# Mutating a minibinder against a cadherin domain of Fat 4

A protein surface that mixes nonpolar side chains, exposed backbone and charged groups poses a problem of solvation. Covering the nonpolar parts releases water favorably, but every polar group buried along with them needs a new partner. This was the problem for a 94-residue minibinder directed at a cadherin domain of human protocadherin Fat 4.

Target sequence: NSTNYTFYFEEEQRAGSFVGKVSAVDKDFGPNGEVRYSFEMVQPDFELHAISGEITNTHQFDRESLMRRRGTAVFSFTVIATDQGIPQPLKDQATVHVYMKDINDNAPKF

Starting binder: GKYVMPDEKEKGSPWTVEFDDDEELVEVYYDGNLVYEKYLSDIDDDAYNYLDIITVGGKEYQILIDLYPDDKYDLAINVYNPDENKTLKFYYKN

All structures and binding outcomes described here were computed, not measured. Each variant was made by mutating the working design, meaning the best binder so far.

## Glutamate in place of Pro6, arginine in place of Lys89

Pro6 lay in a loop with no steady target contact, while Lys89, on strand 8, hydrogen-bonded to the target's Thr58 and the backbone of its Pro44. The pair of mutations was predicted to be favorable for binding, and both were kept.

Arg89 formed a salt bridge with target Glu47 and hydrogen bonds to the target backbone at Gln43 and Phe46. Since Glu6 found no partner, the likelier cause was arginine's guanidinium group, which can serve several acceptors at once, although neither mutation was tested alone.

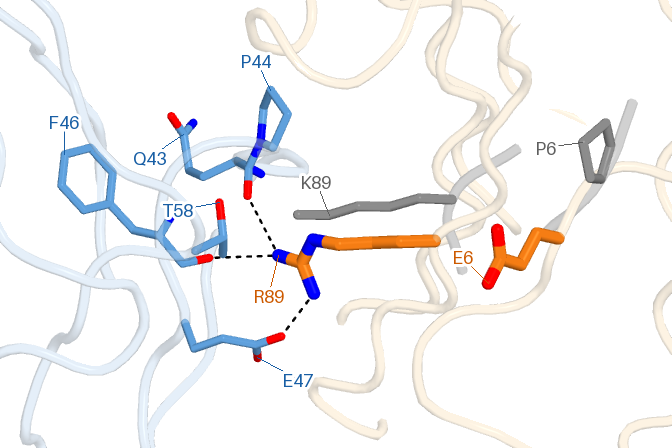
Arginine in place of Lys89, with glutamate in place of Pro6, showing old side chains in gray, new ones in orange, and target Gln43, Pro44, Phe46, Glu47 and Thr58 in blue. Only one of the repeated predictions is pictured each time, with dashes for its possible hydrogen bonds; the description keeps to bonds found in a majority of the models.

## Leucine in place of Asn78

Asn78, on strand 7, rested against target Pro44. Following this single mutation, the complex was predicted to be more stable, and Leu78 joined the working design.

Leucine reached the target's Val42 as well as Pro44. A hydrocarbon probably suited this nonpolar patch better than a small amide, which is costly to strip of water.

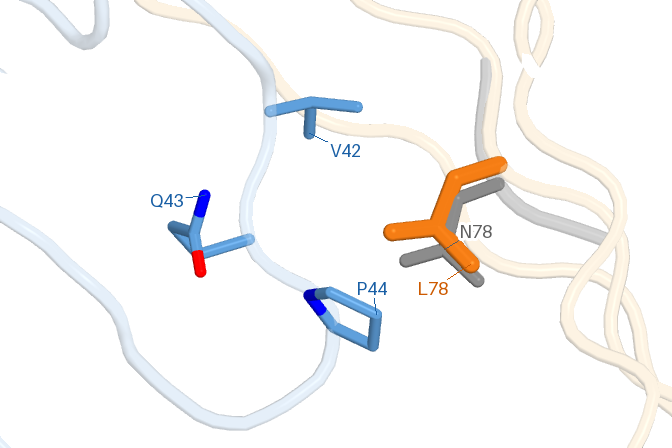
Leucine in place of Asn78, beside target Val42, Gln43 and Pro44.

## Leucine in place of Gln62, methionine in place of Leu78 and Tyr80

Gln62, on strand 6, hydrogen-bonded to the target backbone at Glu40 and Val42, and Tyr80, on strand 7, did so at Phe39. Leu78 covered target Val42 and Pro44. Taken as a whole, the variant was expected to bind far less tightly than the working design and was discarded.

No reliable bound arrangement emerged. Losing the polar groups at positions 62 and 80 was a plausible cause, but the mutations could not be separated.

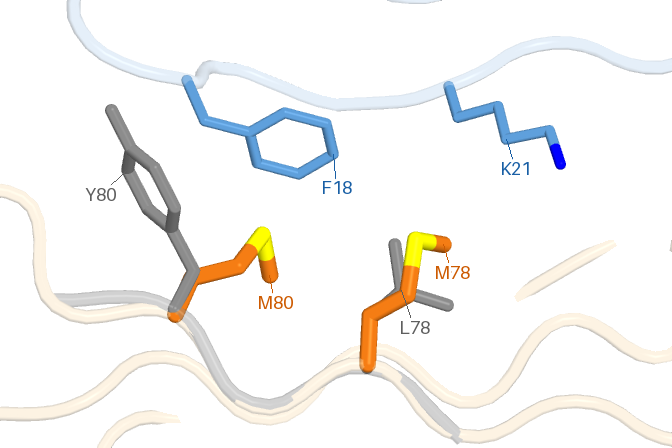
Methionine in place of Leu78 and Tyr80, with the old binder laid onto the new pose and target Phe18 and Lys21 drawn.

## Glutamate in place of Asn49, lysine in place of Pro82

Asn49, on strand 5, had no lasting target contact, and the loop residue Pro82 only grazed target Ser38 and Phe39. Predicted binding was essentially unchanged, so neither mutation was kept.

Glu49 brushed target Pro44, Lys82 lay against target Glu40 and Ile80, and binder Asp66 gained a salt bridge to target Arg70. These contacts may have repaid little more than the cost of displacing water.

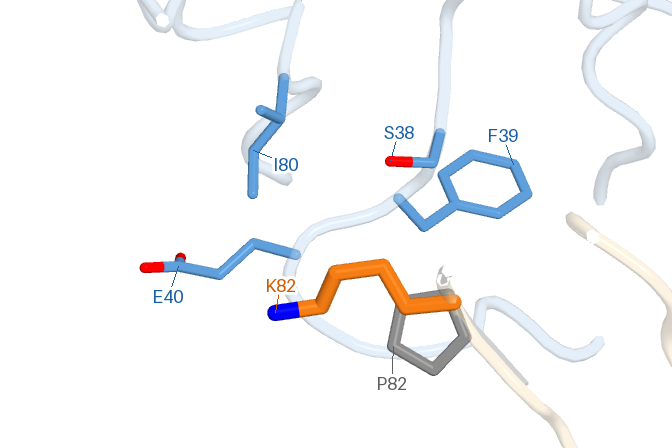
Lysine in place of Pro82, near target Ser38, Phe39, Glu40 and Ile80.

## Aspartate in place of Asn81, lysine in place of Arg89

Asn81, on strand 7, made no steady contact, whereas Arg89 held the target's Glu47 and, in the working design, its backbone at Pro44 and Phe46. When assessed computationally, this binder slightly underperformed the working design and was set aside.

Asp81 stayed unengaged, and Lys89 merely skimmed target Pro44 and Thr58. A new hydrogen bond from binder Tyr48 to target Arg70 apparently did not make up for the arginine's lost bonds.

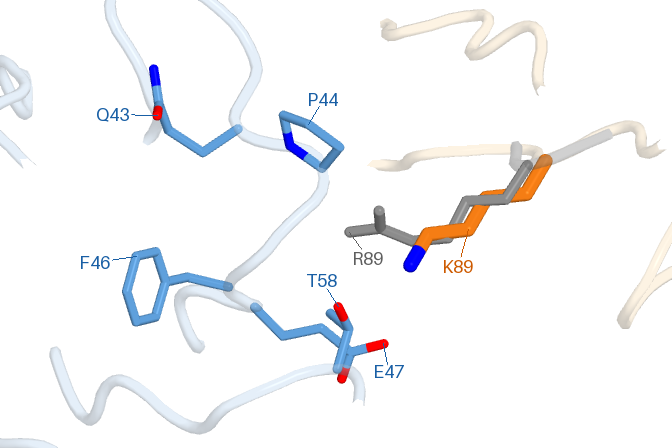
Lysine in place of Arg89, near target Pro44, Phe46, Glu47 and Thr58.

## Glutamate in place of Tyr48, valine in place of Leu64, tryptophan in place of Asn85

Tyr48, in a loop, leaned on target Arg70, and Leu64, on strand 6, on target Val42 and Pro44. Asn85, on strand 8, touched the target's Ser38 and Ala50 and hydrogen-bonded to its Leu48 backbone. Together the mutations were predicted to be neutral for binding, and none was retained.

Glu48 formed salt bridges with target Arg69 and Arg70, and Trp85 spread over target Arg36, Tyr37, Ser38 and Thr82. However, the shorter Val64 lost target Pro44, and binder Leu51 left target Met41. Gains and losses may have cancelled.

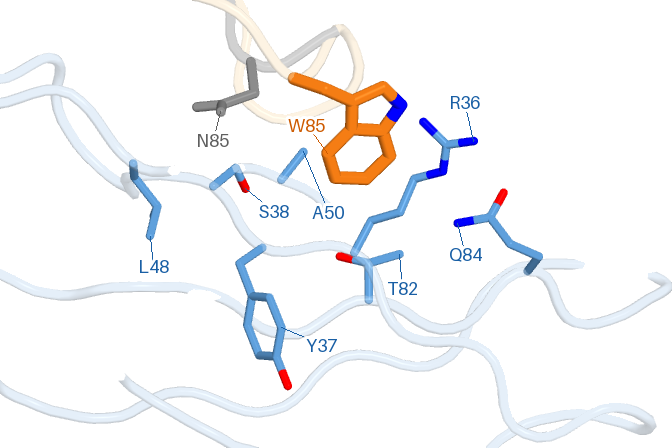
Tryptophan in place of Asn85, with target Arg36, Tyr37, Ser38, Leu48, Ala50 and Thr82.

## Tyrosine in place of Leu78, lysine in place of Pro82

Leu78 spanned target Val42 and Pro44, while Pro82 scarcely reached target Ser38 and Phe39. After these mutations the modelled complex was about equally stable, and the working design stood.

Tyr78 kept only the Pro44 contact, and the backbone of Lys82 hydrogen-bonded to target Ser38. The ring may have supplied enough nonpolar surface, or gains elsewhere may have masked a loss.

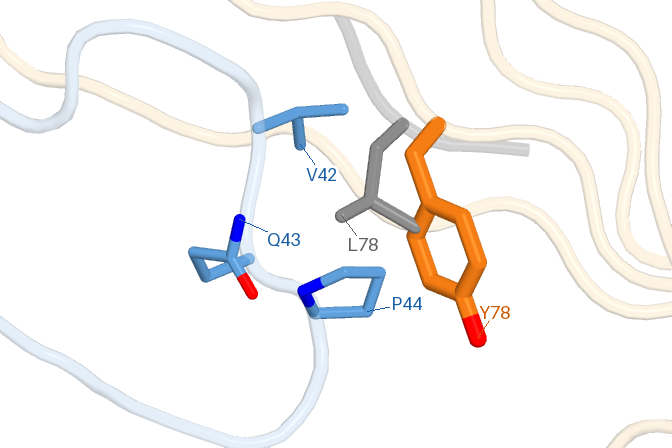
Tyrosine in place of Leu78, beside target Val42, Gln43 and Pro44.

## Phenylalanine in place of Glu10, aspartate in place of Lys72, lysine in place of Arg89

The loop residues Glu10 and Lys72 had no steady target partners, while Arg89 bonded to the target's Glu47 and nearby backbone. This variant was expected to bind much less tightly than the working design and was rejected.

Lys89 retained only the bond to the target's Pro44 backbone, and binder Leu51, Asp66 and Asn85 each lost packing. Lysine at position 89 had earlier accompanied just a slight decline, and neither Phe10 nor Asp72 engaged the target, so the contacts did not fully explain so large a loss.

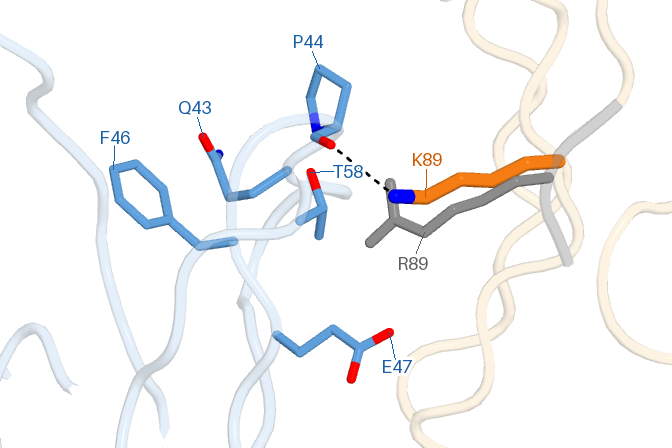
Lysine in place of Arg89, with target Gln43, Pro44, Phe46, Glu47 and Thr58.

## Asparagine in place of Glu10, glutamate in place of Asp45, lysine in place of Asp83

All three original residues sat in loops without persistent target contact. In predicted binding the variant was about unchanged, and it was not carried forward.

The replacements found no partners either, which probably explained the indifference, although binder Asn85 slipped off target Ser38.

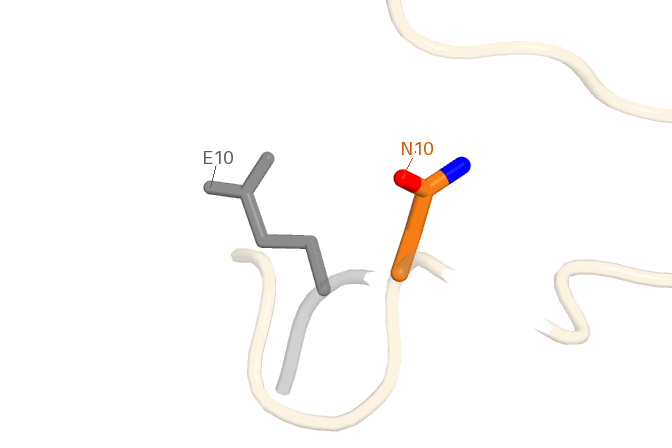
Asparagine in place of Glu10, with no target residue close enough to draw.

## Leucine in place of Tyr80, tyrosine in place of Asn85, asparagine in place of Arg89

Each original side chain hydrogen-bonded to the target backbone: Tyr80 at Phe39, Asn85 at Leu48, and Arg89 at Pro44 and Phe46. The combination was predicted to be strongly unfavorable for binding and was dropped.

The binder shifted. Leu80 touched target Phe39, Met41 and Val42, Tyr85 met target Arg36, Thr82 and Gln84, and Asn89 held nothing steadily. The new contacts seemingly could not replace the backbone bonds and the salt bridge to target Glu47.

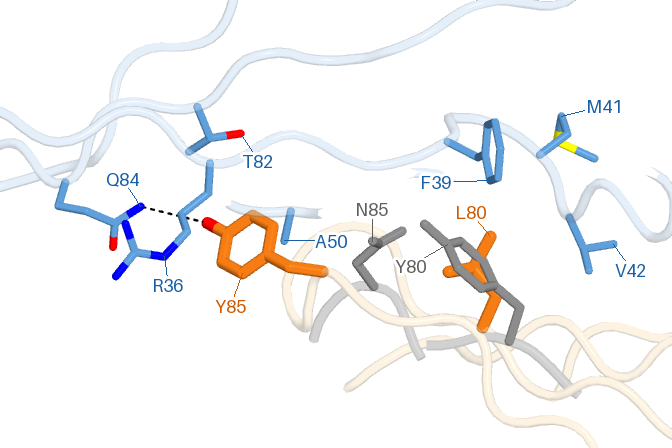
Tyrosine in place of Asn85 and leucine in place of Tyr80, with target Arg36, Phe39, Met41, Val42, Thr82 and Gln84.

## Aspartate in place of Glu8, glutamate in place of Asn49, lysine in place of Asp83

Neither Asn49 nor the loop residues Glu8 and Asp83 touched the target consistently. Following these mutations, the complex was predicted to be slightly more stable, and all three entered the working design.

Glu49 lay against target Met41, binder Asp66 paired with target Arg70, and Asp8 and Lys83 remained unengaged. Glu49, Lys83 and that salt bridge had each appeared in neutral variants, so the source of the small gain was uncertain.

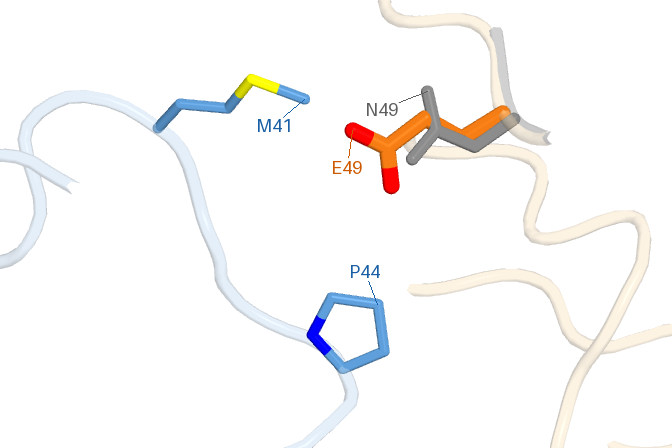
Glutamate in place of Asn49, near target Met41 and Pro44.

## Isoleucine in place of Leu51, tryptophan in place of Pro69

Leu51, on strand 5, touched target Met41, and the loop residue Pro69 hydrogen-bonded through its backbone to target Arg69. The variant was expected to bind about as tightly as the working design and was not adopted.

Ile51 and Trp69 preserved both interactions, probably because isoleucine resembles leucine and a backbone bond needs no particular side chain. The indole also rested on target Arg69, while binder Asp66 lost its salt bridge.

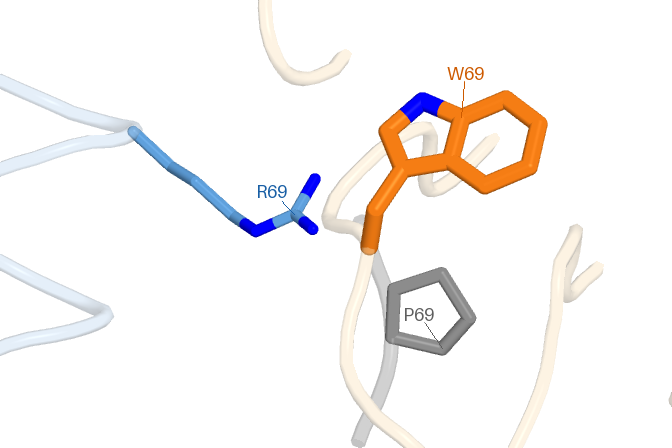
Tryptophan in place of Pro69, beside target Arg69, with the old binder laid onto the new pose.

## Aspartate in place of Leu51, leucine in place of Asp71

Leu51 adjoined target Met41. Asp71, in a loop, formed a salt bridge with target Arg69 and a hydrogen bond with target Ser65, despite the nearby like charge of target Asp62. Predicted binding was impaired, and both mutations were discarded.

Asp51 now set a charge against the methionine, Leu71 only grazed target Ser65 and Arg69, and neighboring bonds to target Arg69 and Arg70 disappeared. Either mismatch of polarity could have been responsible.

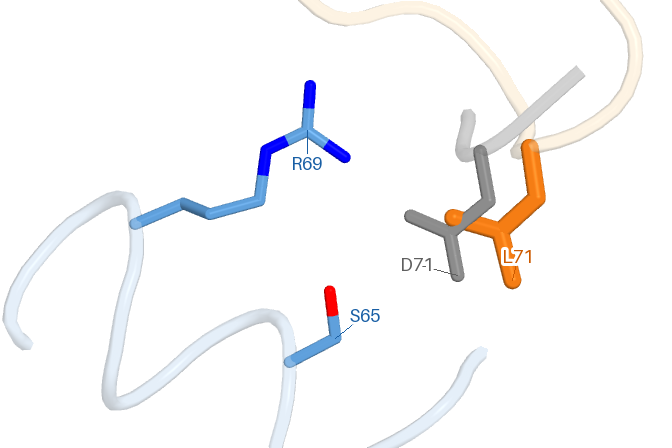
Leucine in place of Asp71, near target Ser65 and Arg69.

## Tyrosine in place of Gln62, tryptophan in place of Pro69, alanine in place of Pro82

Gln62 bonded to the target backbone at Glu40 and Val42, the Pro69 backbone bonded to target Arg69, and Pro82 lightly touched target Ser38 and Phe39. In the computed assessment, this binder fell far short of the working design and was rejected.

It had no dependable pose. Trp69 and a different replacement of Pro82 had been tolerated before, so suspicion fell on the loss of Gln62, though no variant isolated it.

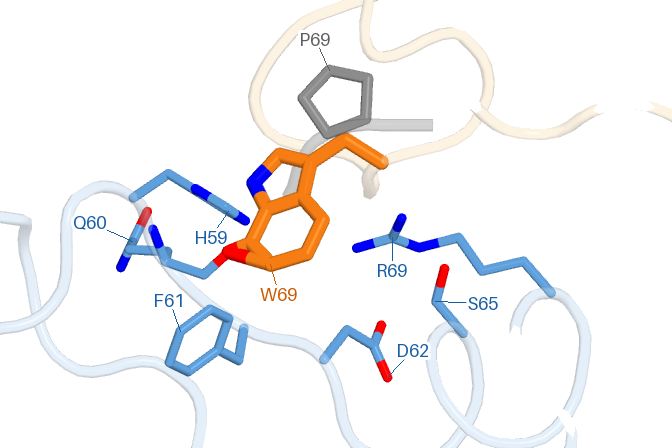
Tryptophan in place of Pro69, with the old binder laid onto the new pose near target His59, Asp62, Ser65 and Arg69.

## The mutations carried forward

The best design carried glutamate in place of Pro6, aspartate in place of Glu8, glutamate in place of Asn49, leucine in place of Asn78, lysine in place of Asp83 and arginine in place of Lys89. It was predicted to bind far better than the starting binder, with a confidently modelled interface.

Final binder: GKYVMEDDKEKGSPWTVEFDDDEELVEVYYDGNLVYEKYLSDIDDDAYEYLDIITVGGKEYQILIDLYPDDKYDLAILVYNPKENKTLRFYYKN

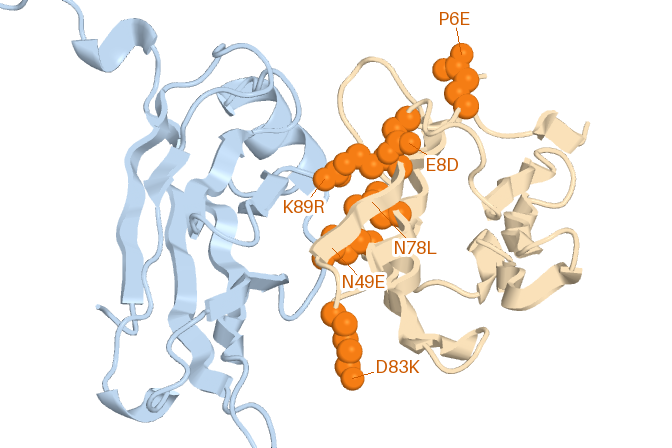
The whole final complex, with the target in pale blue, the binder in pale orange and the side chains that differ from the start as orange spheres.

The predictions favored nonpolar cover for the target's Met41, Val42 and Pro44, supplied by binder Leu51, Leu64 and Leu78, the last being the only mutation tested alone. Around this patch they favored side chains able to hydrogen-bond to the target backbone: glutamine at binder position 62, tyrosine at 80, and arginine rather than lysine at 89, where it also paired with target Glu47. Facing the target's helical Arg69 and Arg70, the preferred design had the acidic Asp66 and Asp71.

The changes to avoid, judging from predictions on combined mutations, were removing the hydrogen-bonding groups of Gln62, Tyr80 or Arg89, and putting a charge at binder position 51 together with a hydrocarbon at 71. Variants with tryptophan at position 69 or 85 made new contacts but gained no predicted affinity.